# Antibody side chains at the surface of a TrfB repressor domain

An arginine projects from a helix of the target, a TrfB transcriptional repressor protein domain-containing protein from Pseudomonadota, offering a positive charge and a flat guanidinium group. The binder is an antibody Fv.

Target sequence: MAKTPTMTADEFEALRPRLRRLALDTVDIARAVLVDGMTPPDVAARYGMTRQRVHGIVKRFRAAAQEVPTGWRRVEVWLPPEMAAQVKAMADKARSDHASSGSSGVSE

Starting Fv: VH: QITLKESGPTLVKPTQTLTLTCTVSGFSLTSYTIHWIRQPPGKALEWLGVIYDKGEIGYNAAFMSRLTITKDNSKNQVVLTMNNMDPVDTATYYCARSEPLHGASDYWGQGTLVTVSS VL: DIQMTQSPSSLSASVGDRVTITCKASQDVLYDLAWYQQKPGKAPKLLIYDAIALYTGVPDRFSGSGYGTDFTFTISSLQPEDIATYFCQQLLFYPYTFGQGTKLEIK

All structures are predicted, and effects on binding are assessed from these models rather than measured. Numbering runs sequentially along each chain. Each mutant is compared with the template, the best design so far.

## The light chain around target Thr50 to Arg53

Replacing light-chain leucine 91 with tyrosine, in CDR-L3, is predicted to improve binding greatly. The starting Fv cannot be placed reliably on the target, whereas the mutant docks with Tyr91 against target Arg53. A flat ring probably suits the arginine better than a branched aliphatic group does. This mutant becomes the template.

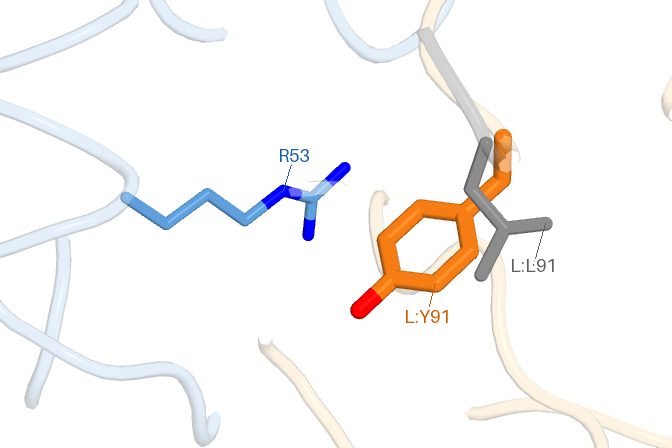
Light-chain leucine 91 to tyrosine beside target Arg53, with the old side chain gray, the new one orange and target residues blue. In every panel, a dashed line is a polar contact in that particular model; a bond that most other predictions lack is treated as absent in the text.

Light-chain alanine 53 to tyrosine, in CDR-L2, is predicted to be severely damaging. The alanine only grazes target Thr50, and with tyrosine the model finds no dependable binding mode. The ring may be too large for this position, and alanine stays.

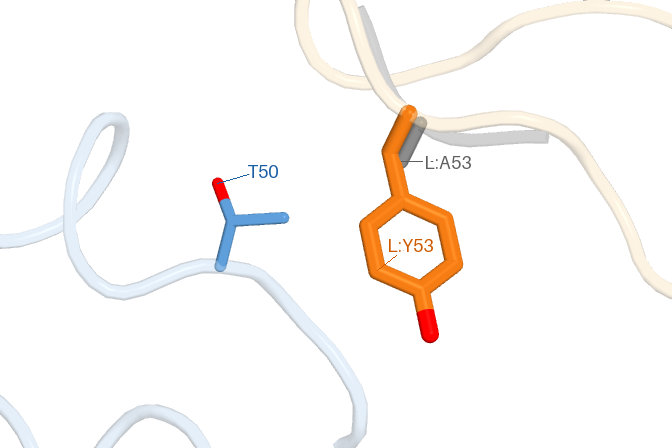
Light-chain alanine 53 to tyrosine, with target Thr50.

Light-chain tyrosine 31 to serine, in CDR-L1, is predicted to be neutral. Tyrosine lies against target Gln52 and Arg53, while serine reaches only Gln52. Several other contacts disappear, including a hydrogen bond from the light-chain Asp28 backbone to target Arg60, and heavy-chain Glu56 meets target Leu24. The ring appears dispensable, but the template is unchanged.

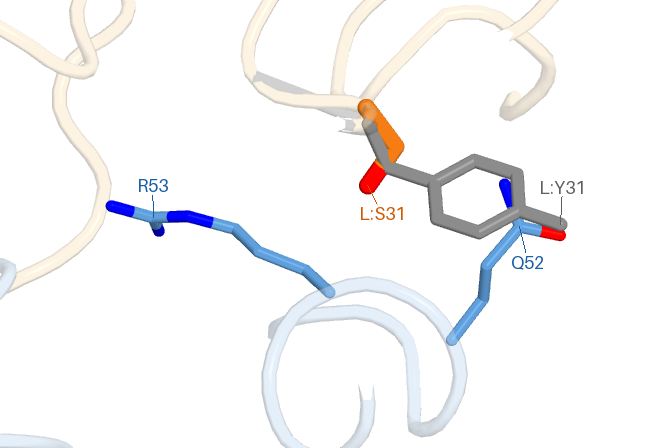
Light-chain tyrosine 31 to serine, with target Gln52 and Arg53.

With light-chain aspartate 50 to glycine, in CDR-L2, predicted binding is far weaker. The aspartate hydrogen-bonds to both the backbone and side chain of target Thr50 and rests against target Arg53. Glycine has no side chain to do this, which may explain why the docking becomes uncertain. Asp50 is retained.

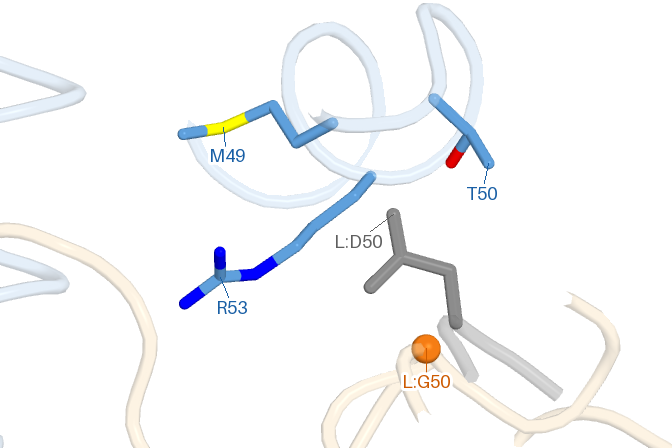
Light-chain aspartate 50 to glycine, with target Met49, Thr50 and Arg53.

## Target Arg60 and the Arg21 loop

A double mutant, light-chain leucine 30 to aspartate and light-chain tyrosine 94 to isoleucine, is expected to be a stronger binder. In CDR-L1, Leu30 touches target Gly56, Ile57 and Arg60; Asp30 keeps the Gly56 contact and forms a salt bridge with Arg60. In CDR-L3, Ile94 preserves the backbone hydrogen bond to target Arg21 and the contact with Ala23, but trades its interactions with Leu24 for packing against Arg21.

Elsewhere, heavy-chain Glu56 reaches target Leu24, while heavy-chain Tyr52 and light-chain Tyr96 lose hydrogen bonds to target Asp25. The new charge pair is a plausible contributor, although neither replacement is tested alone. Both enter the template.

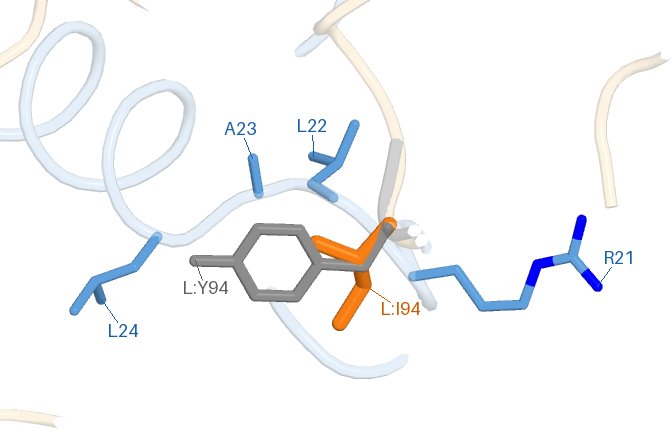
Light-chain tyrosine 94 to isoleucine, with target Arg21, Leu22, Ala23 and Leu24.

## CDR-H3 against target Ile29 and Tyr47

Heavy-chain leucine 101 to tryptophan is predicted to impair binding. Leucine sits among target Asp25, Asp28, Ile29 and Tyr47, with its backbone hydrogen-bonded to Arg53. Tryptophan gives up Asp25 and adds target Ala32 and Met49. Two hydrogen bonds also vanish, from heavy-chain His102 to target Gly48 and from light-chain Leu92 to target Thr26. The larger ring may displace neighboring loops, and it is not adopted.

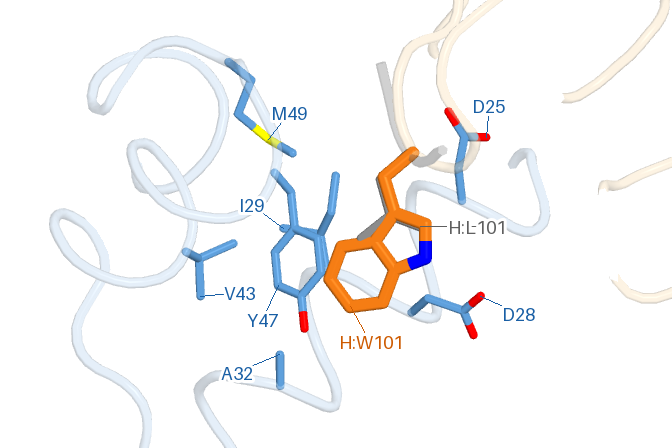
Heavy-chain leucine 101 to tryptophan, with target residues including Asp25, Ile29, Ala32, Tyr47 and Met49.

Heavy-chain leucine 101 to tyrosine is predicted to be strongly deleterious. Tyrosine also loses target Asp25, and light-chain Leu92 again loses its bond to target Thr26. In addition, light-chain Phe93 parts from target Arg21. Both rings seem to disturb CDR-L3, though the contacts do not clearly explain why tyrosine costs more. Leucine stays.

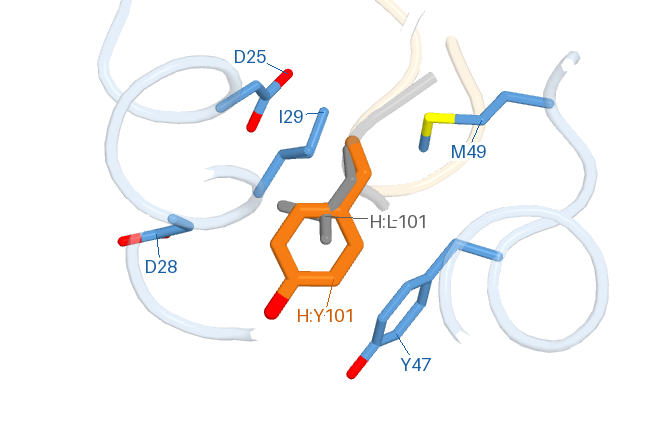
Heavy-chain leucine 101 to tyrosine, with target Asp25, Asp28, Ile29, Tyr47 and Met49.

## Target Leu22 to Thr26

Combining heavy-chain tyrosine 52 to phenylalanine with light-chain leucine 92 to isoleucine makes predicted binding much weaker. In the template, Tyr52 of CDR-H2 touches target Leu24. Leu92 fits against target Leu22, Thr26 and Arg60, and its backbone hydrogen-bonds to Ala23 and Thr26. The mutant yields no trustworthy complex and is set aside. Isoleucine branches close to the backbone and could strain those bonds, but the two effects cannot be separated here.

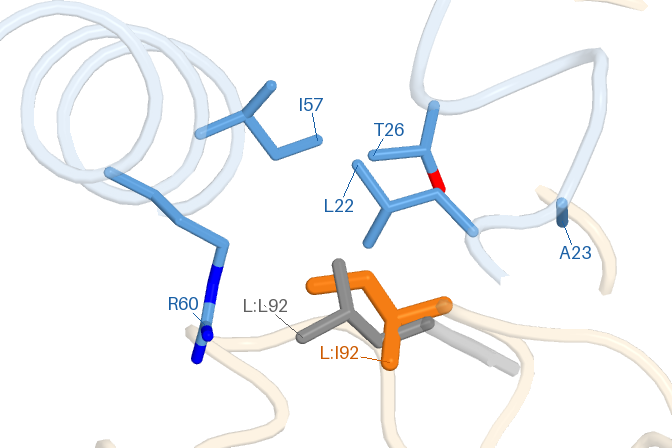
Light-chain leucine 92 to isoleucine, overlaid on the template pose with target Leu22, Ala23, Thr26, Ile57 and Arg60.

## The target loop from Gly48 to Thr50

Light-chain aspartate 50 to tryptophan is predicted to be highly damaging. A bulky indole replaces the carboxylate that bonds to target Thr50, and the Fv no longer has a well-defined placement. Lost polar contacts and crowding could both contribute. The template keeps aspartate.

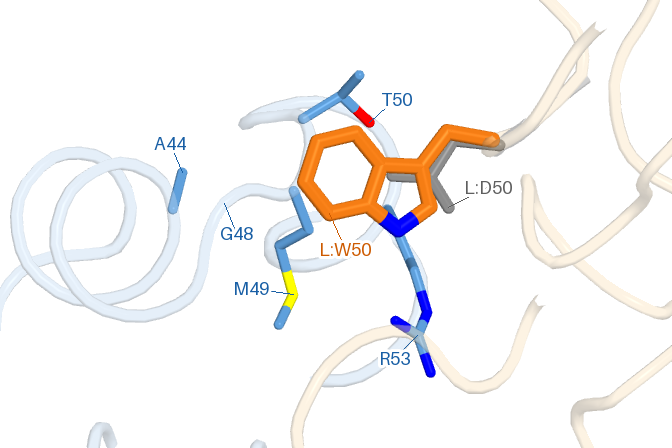
Light-chain aspartate 50 to tryptophan, overlaid on the template pose with target Ala44, Gly48, Met49, Thr50 and Arg53.

Heavy-chain histidine 102 to arginine, in CDR-H3, is predicted to be advantageous. Both residues hydrogen-bond to the backbone of target Gly48. Arginine also lies against that glycine, although the position's backbone bond to target Arg53 is lost, and heavy-chain Leu101 gains contact with target Met49. A long, flexible donor may follow this loop more closely. The replacement is carried forward.

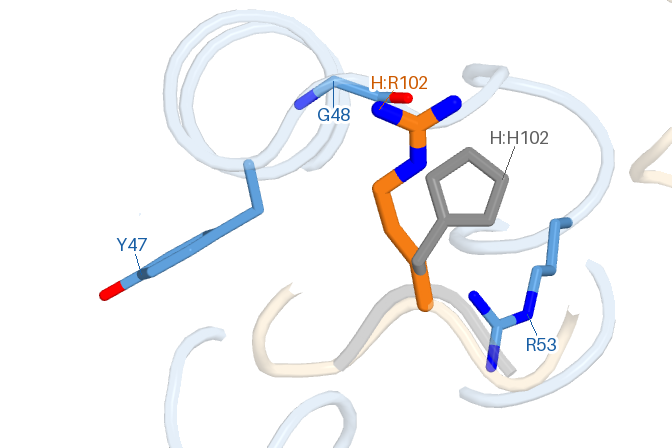
Heavy-chain histidine 102 to arginine, with target Tyr47, Gly48 and Arg53.

## Between the target Arg21 loop and the Arg53 helix

Heavy-chain glycine 103 to aspartate, also in CDR-H3, is expected to give a far weaker binder. Glycine only brushes target Asp25 and Arg53, and the mutant cannot be docked with confidence. An added carboxylate may lack room or be repelled by Asp25. Glycine is kept.

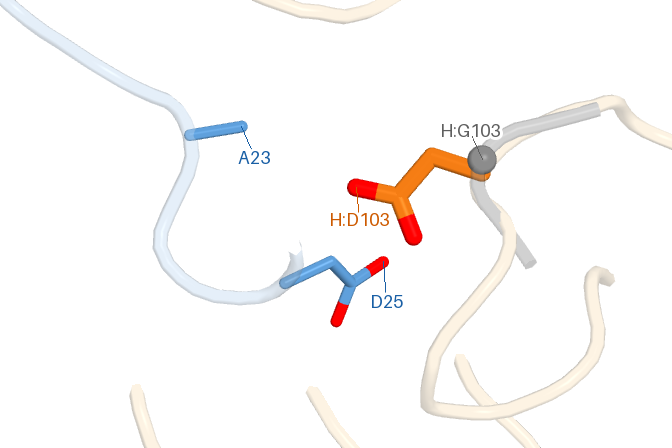
Heavy-chain glycine 103 to aspartate, overlaid on the template pose with target Ala23 and Asp25.

Light-chain phenylalanine 93 to aspartate, in CDR-L3, is predicted to impair binding severely. The ring covers target Arg21 and Leu22, and no reliable complex emerges without it. Despite the nearby arginine, a negative charge apparently cannot substitute for nonpolar packing. Phe93 remains.

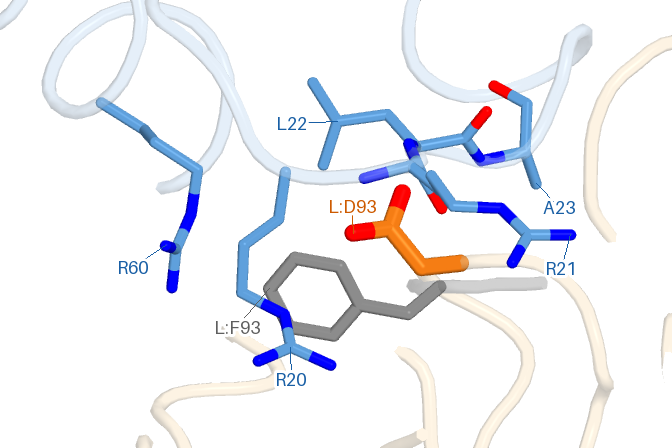
Light-chain phenylalanine 93 to aspartate, overlaid on the template pose with target Arg20 to Ala23 and Arg60.

Light-chain tyrosine 91 to histidine is predicted to be tolerated, with little change. Packing against target Arg53 gives way to glancing contacts with Ala23, Thr26 and Arg53, while light-chain Asp1 gains a salt bridge to target Arg21. The smaller ring may suffice, or the new bridge may compensate. Tyrosine stays in the template.

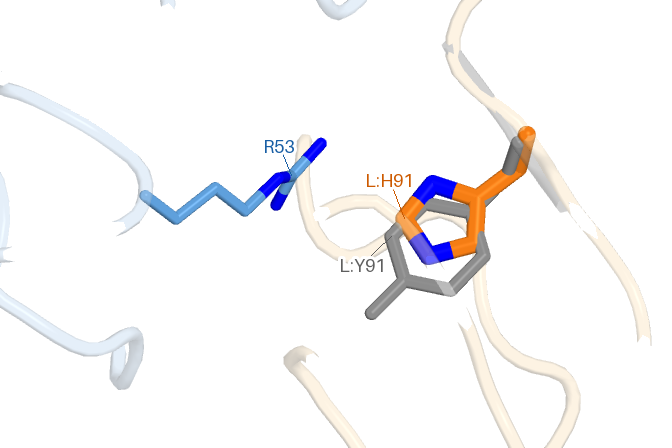
Light-chain tyrosine 91 to histidine, with target Arg53.

Heavy-chain tyrosine 52 to phenylalanine, paired with light-chain aspartate 30 to glycine, is predicted to be deleterious. Phe52 still touches target Leu24, but Gly30 loses the target Gly56 contact and the Arg60 salt bridge. This points toward position 30 without isolating it. Because Phe52 is compatible with docking here, light-chain Ile92 also becomes the likelier cause of the earlier pair's result. Neither replacement is kept.

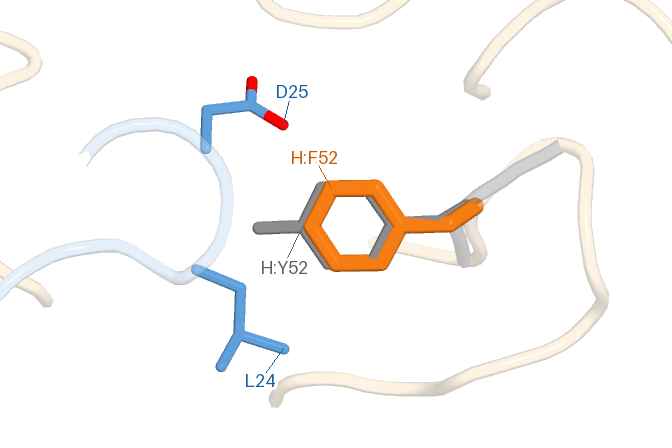
Heavy-chain tyrosine 52 to phenylalanine, with target Leu24 and Asp25.

## The target loops at Gly48, Thr50 and Arg21

For heavy-chain arginine 102 to tyrosine, predicted binding is much weaker. Tyrosine still lies against target Gly48 and restores the backbone bond to target Arg53, but makes no hydrogen bond to Gly48. Histidine and arginine both make that bond, suggesting that it matters more than packing alone. Arg102 is retained.

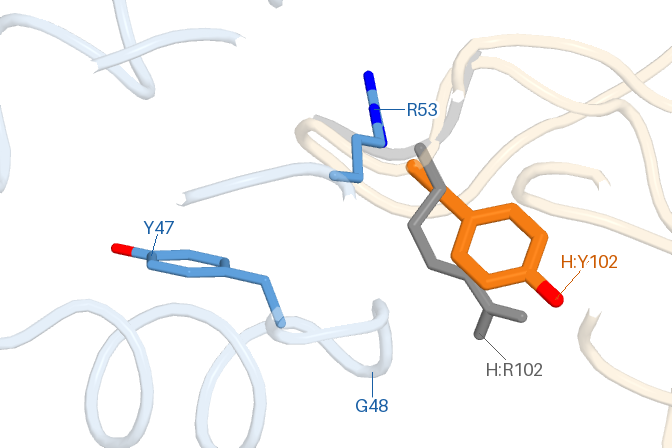
Heavy-chain arginine 102 to tyrosine, with target Tyr47, Gly48 and Arg53.

Light-chain aspartate 50 to isoleucine is predicted to be very damaging. Isoleucine contacts target Met49, Thr50 and Arg53 but loses both hydrogen bonds to Thr50. Packing elsewhere thins, although the heavy-chain Gly103 backbone gains a bond to target Asp25. Tiny, aromatic and aliphatic replacements all fare poorly, implying a need for the polar chemistry of aspartate, which stays.

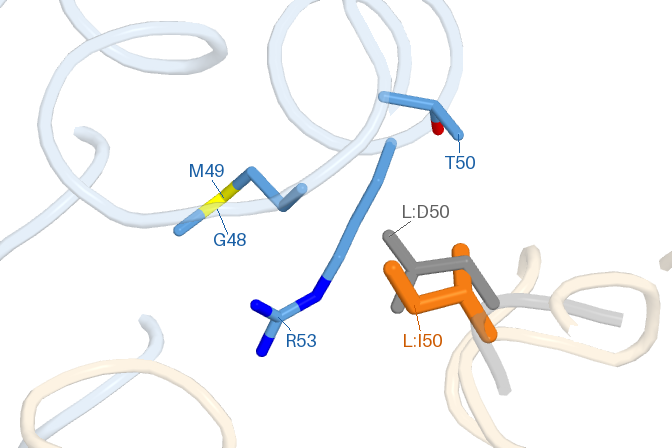
Light-chain aspartate 50 to isoleucine, with target Gly48, Met49, Thr50 and Arg53.

The light-chain phenylalanine 93 to arginine mutant is expected to be a far weaker binder. The ring against target Arg21 and Leu22 is again removed, and the modelled placement becomes unreliable. Repulsion may contribute, but since either charge fares badly, lost packing is the simpler explanation. The template is unchanged.

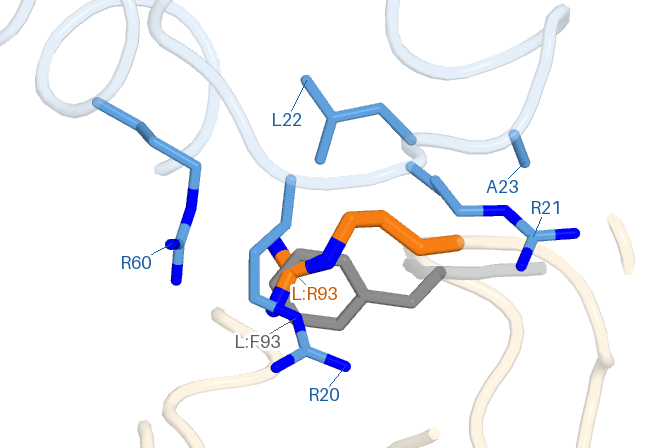
Light-chain phenylalanine 93 to arginine, overlaid on the template pose with target Arg20 to Ala23 and Arg60.

## The whole interface

The best design carries light-chain Asp30, Tyr91 and Ile94 and heavy-chain Arg102. Its interface is modelled with confidence, and its predicted binding is far stronger than that of the starting Fv.

Final Fv: VH: QITLKESGPTLVKPTQTLTLTCTVSGFSLTSYTIHWIRQPPGKALEWLGVIYDKGEIGYNAAFMSRLTITKDNSKNQVVLTMNNMDPVDTATYYCARSEPLRGASDYWGQGTLVTVSS VL: DIQMTQSPSSLSASVGDRVTITCKASQDVDYDLAWYQQKPGKAPKLLIYDAIALYTGVPDRFSGSGYGTDFTFTISSLQPEDIATYFCQQYLFIPYTFGQGTKLEIK

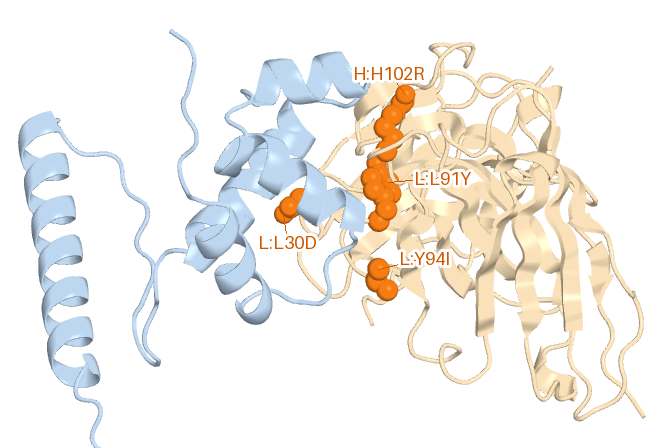
The final complex, with the target pale blue, the binder pale orange and side chains that differ from the start as orange spheres.

The predictions favor a binder that surrounds target Arg53 with a ring at light-chain 91, either tyrosine or histidine, and with acidic groups. Light-chain Asp32 forms the modelled salt bridge, while light-chain Asp50 also bonds to target Thr50. Target Arg60 pairs with light-chain Asp28 and Asp30, although support for Asp30 comes only from double mutants. Along target Arg21 to Ala23, the models favor nonpolar packing and backbone hydrogen bonds from light-chain residues 92 to 94, notably the ring of Phe93. In the heavy chain, they favor leucine at 101, a donor to target Gly48 at 102, preferably arginine, and glycine at 103.

Light-chain 31 tolerates serine. The predictions argue against large rings at heavy-chain 101 or light-chain 53, tyrosine at heavy-chain 102, aspartate at heavy-chain 103, either charge at light-chain 93, and removal of the carboxylate at light-chain 50.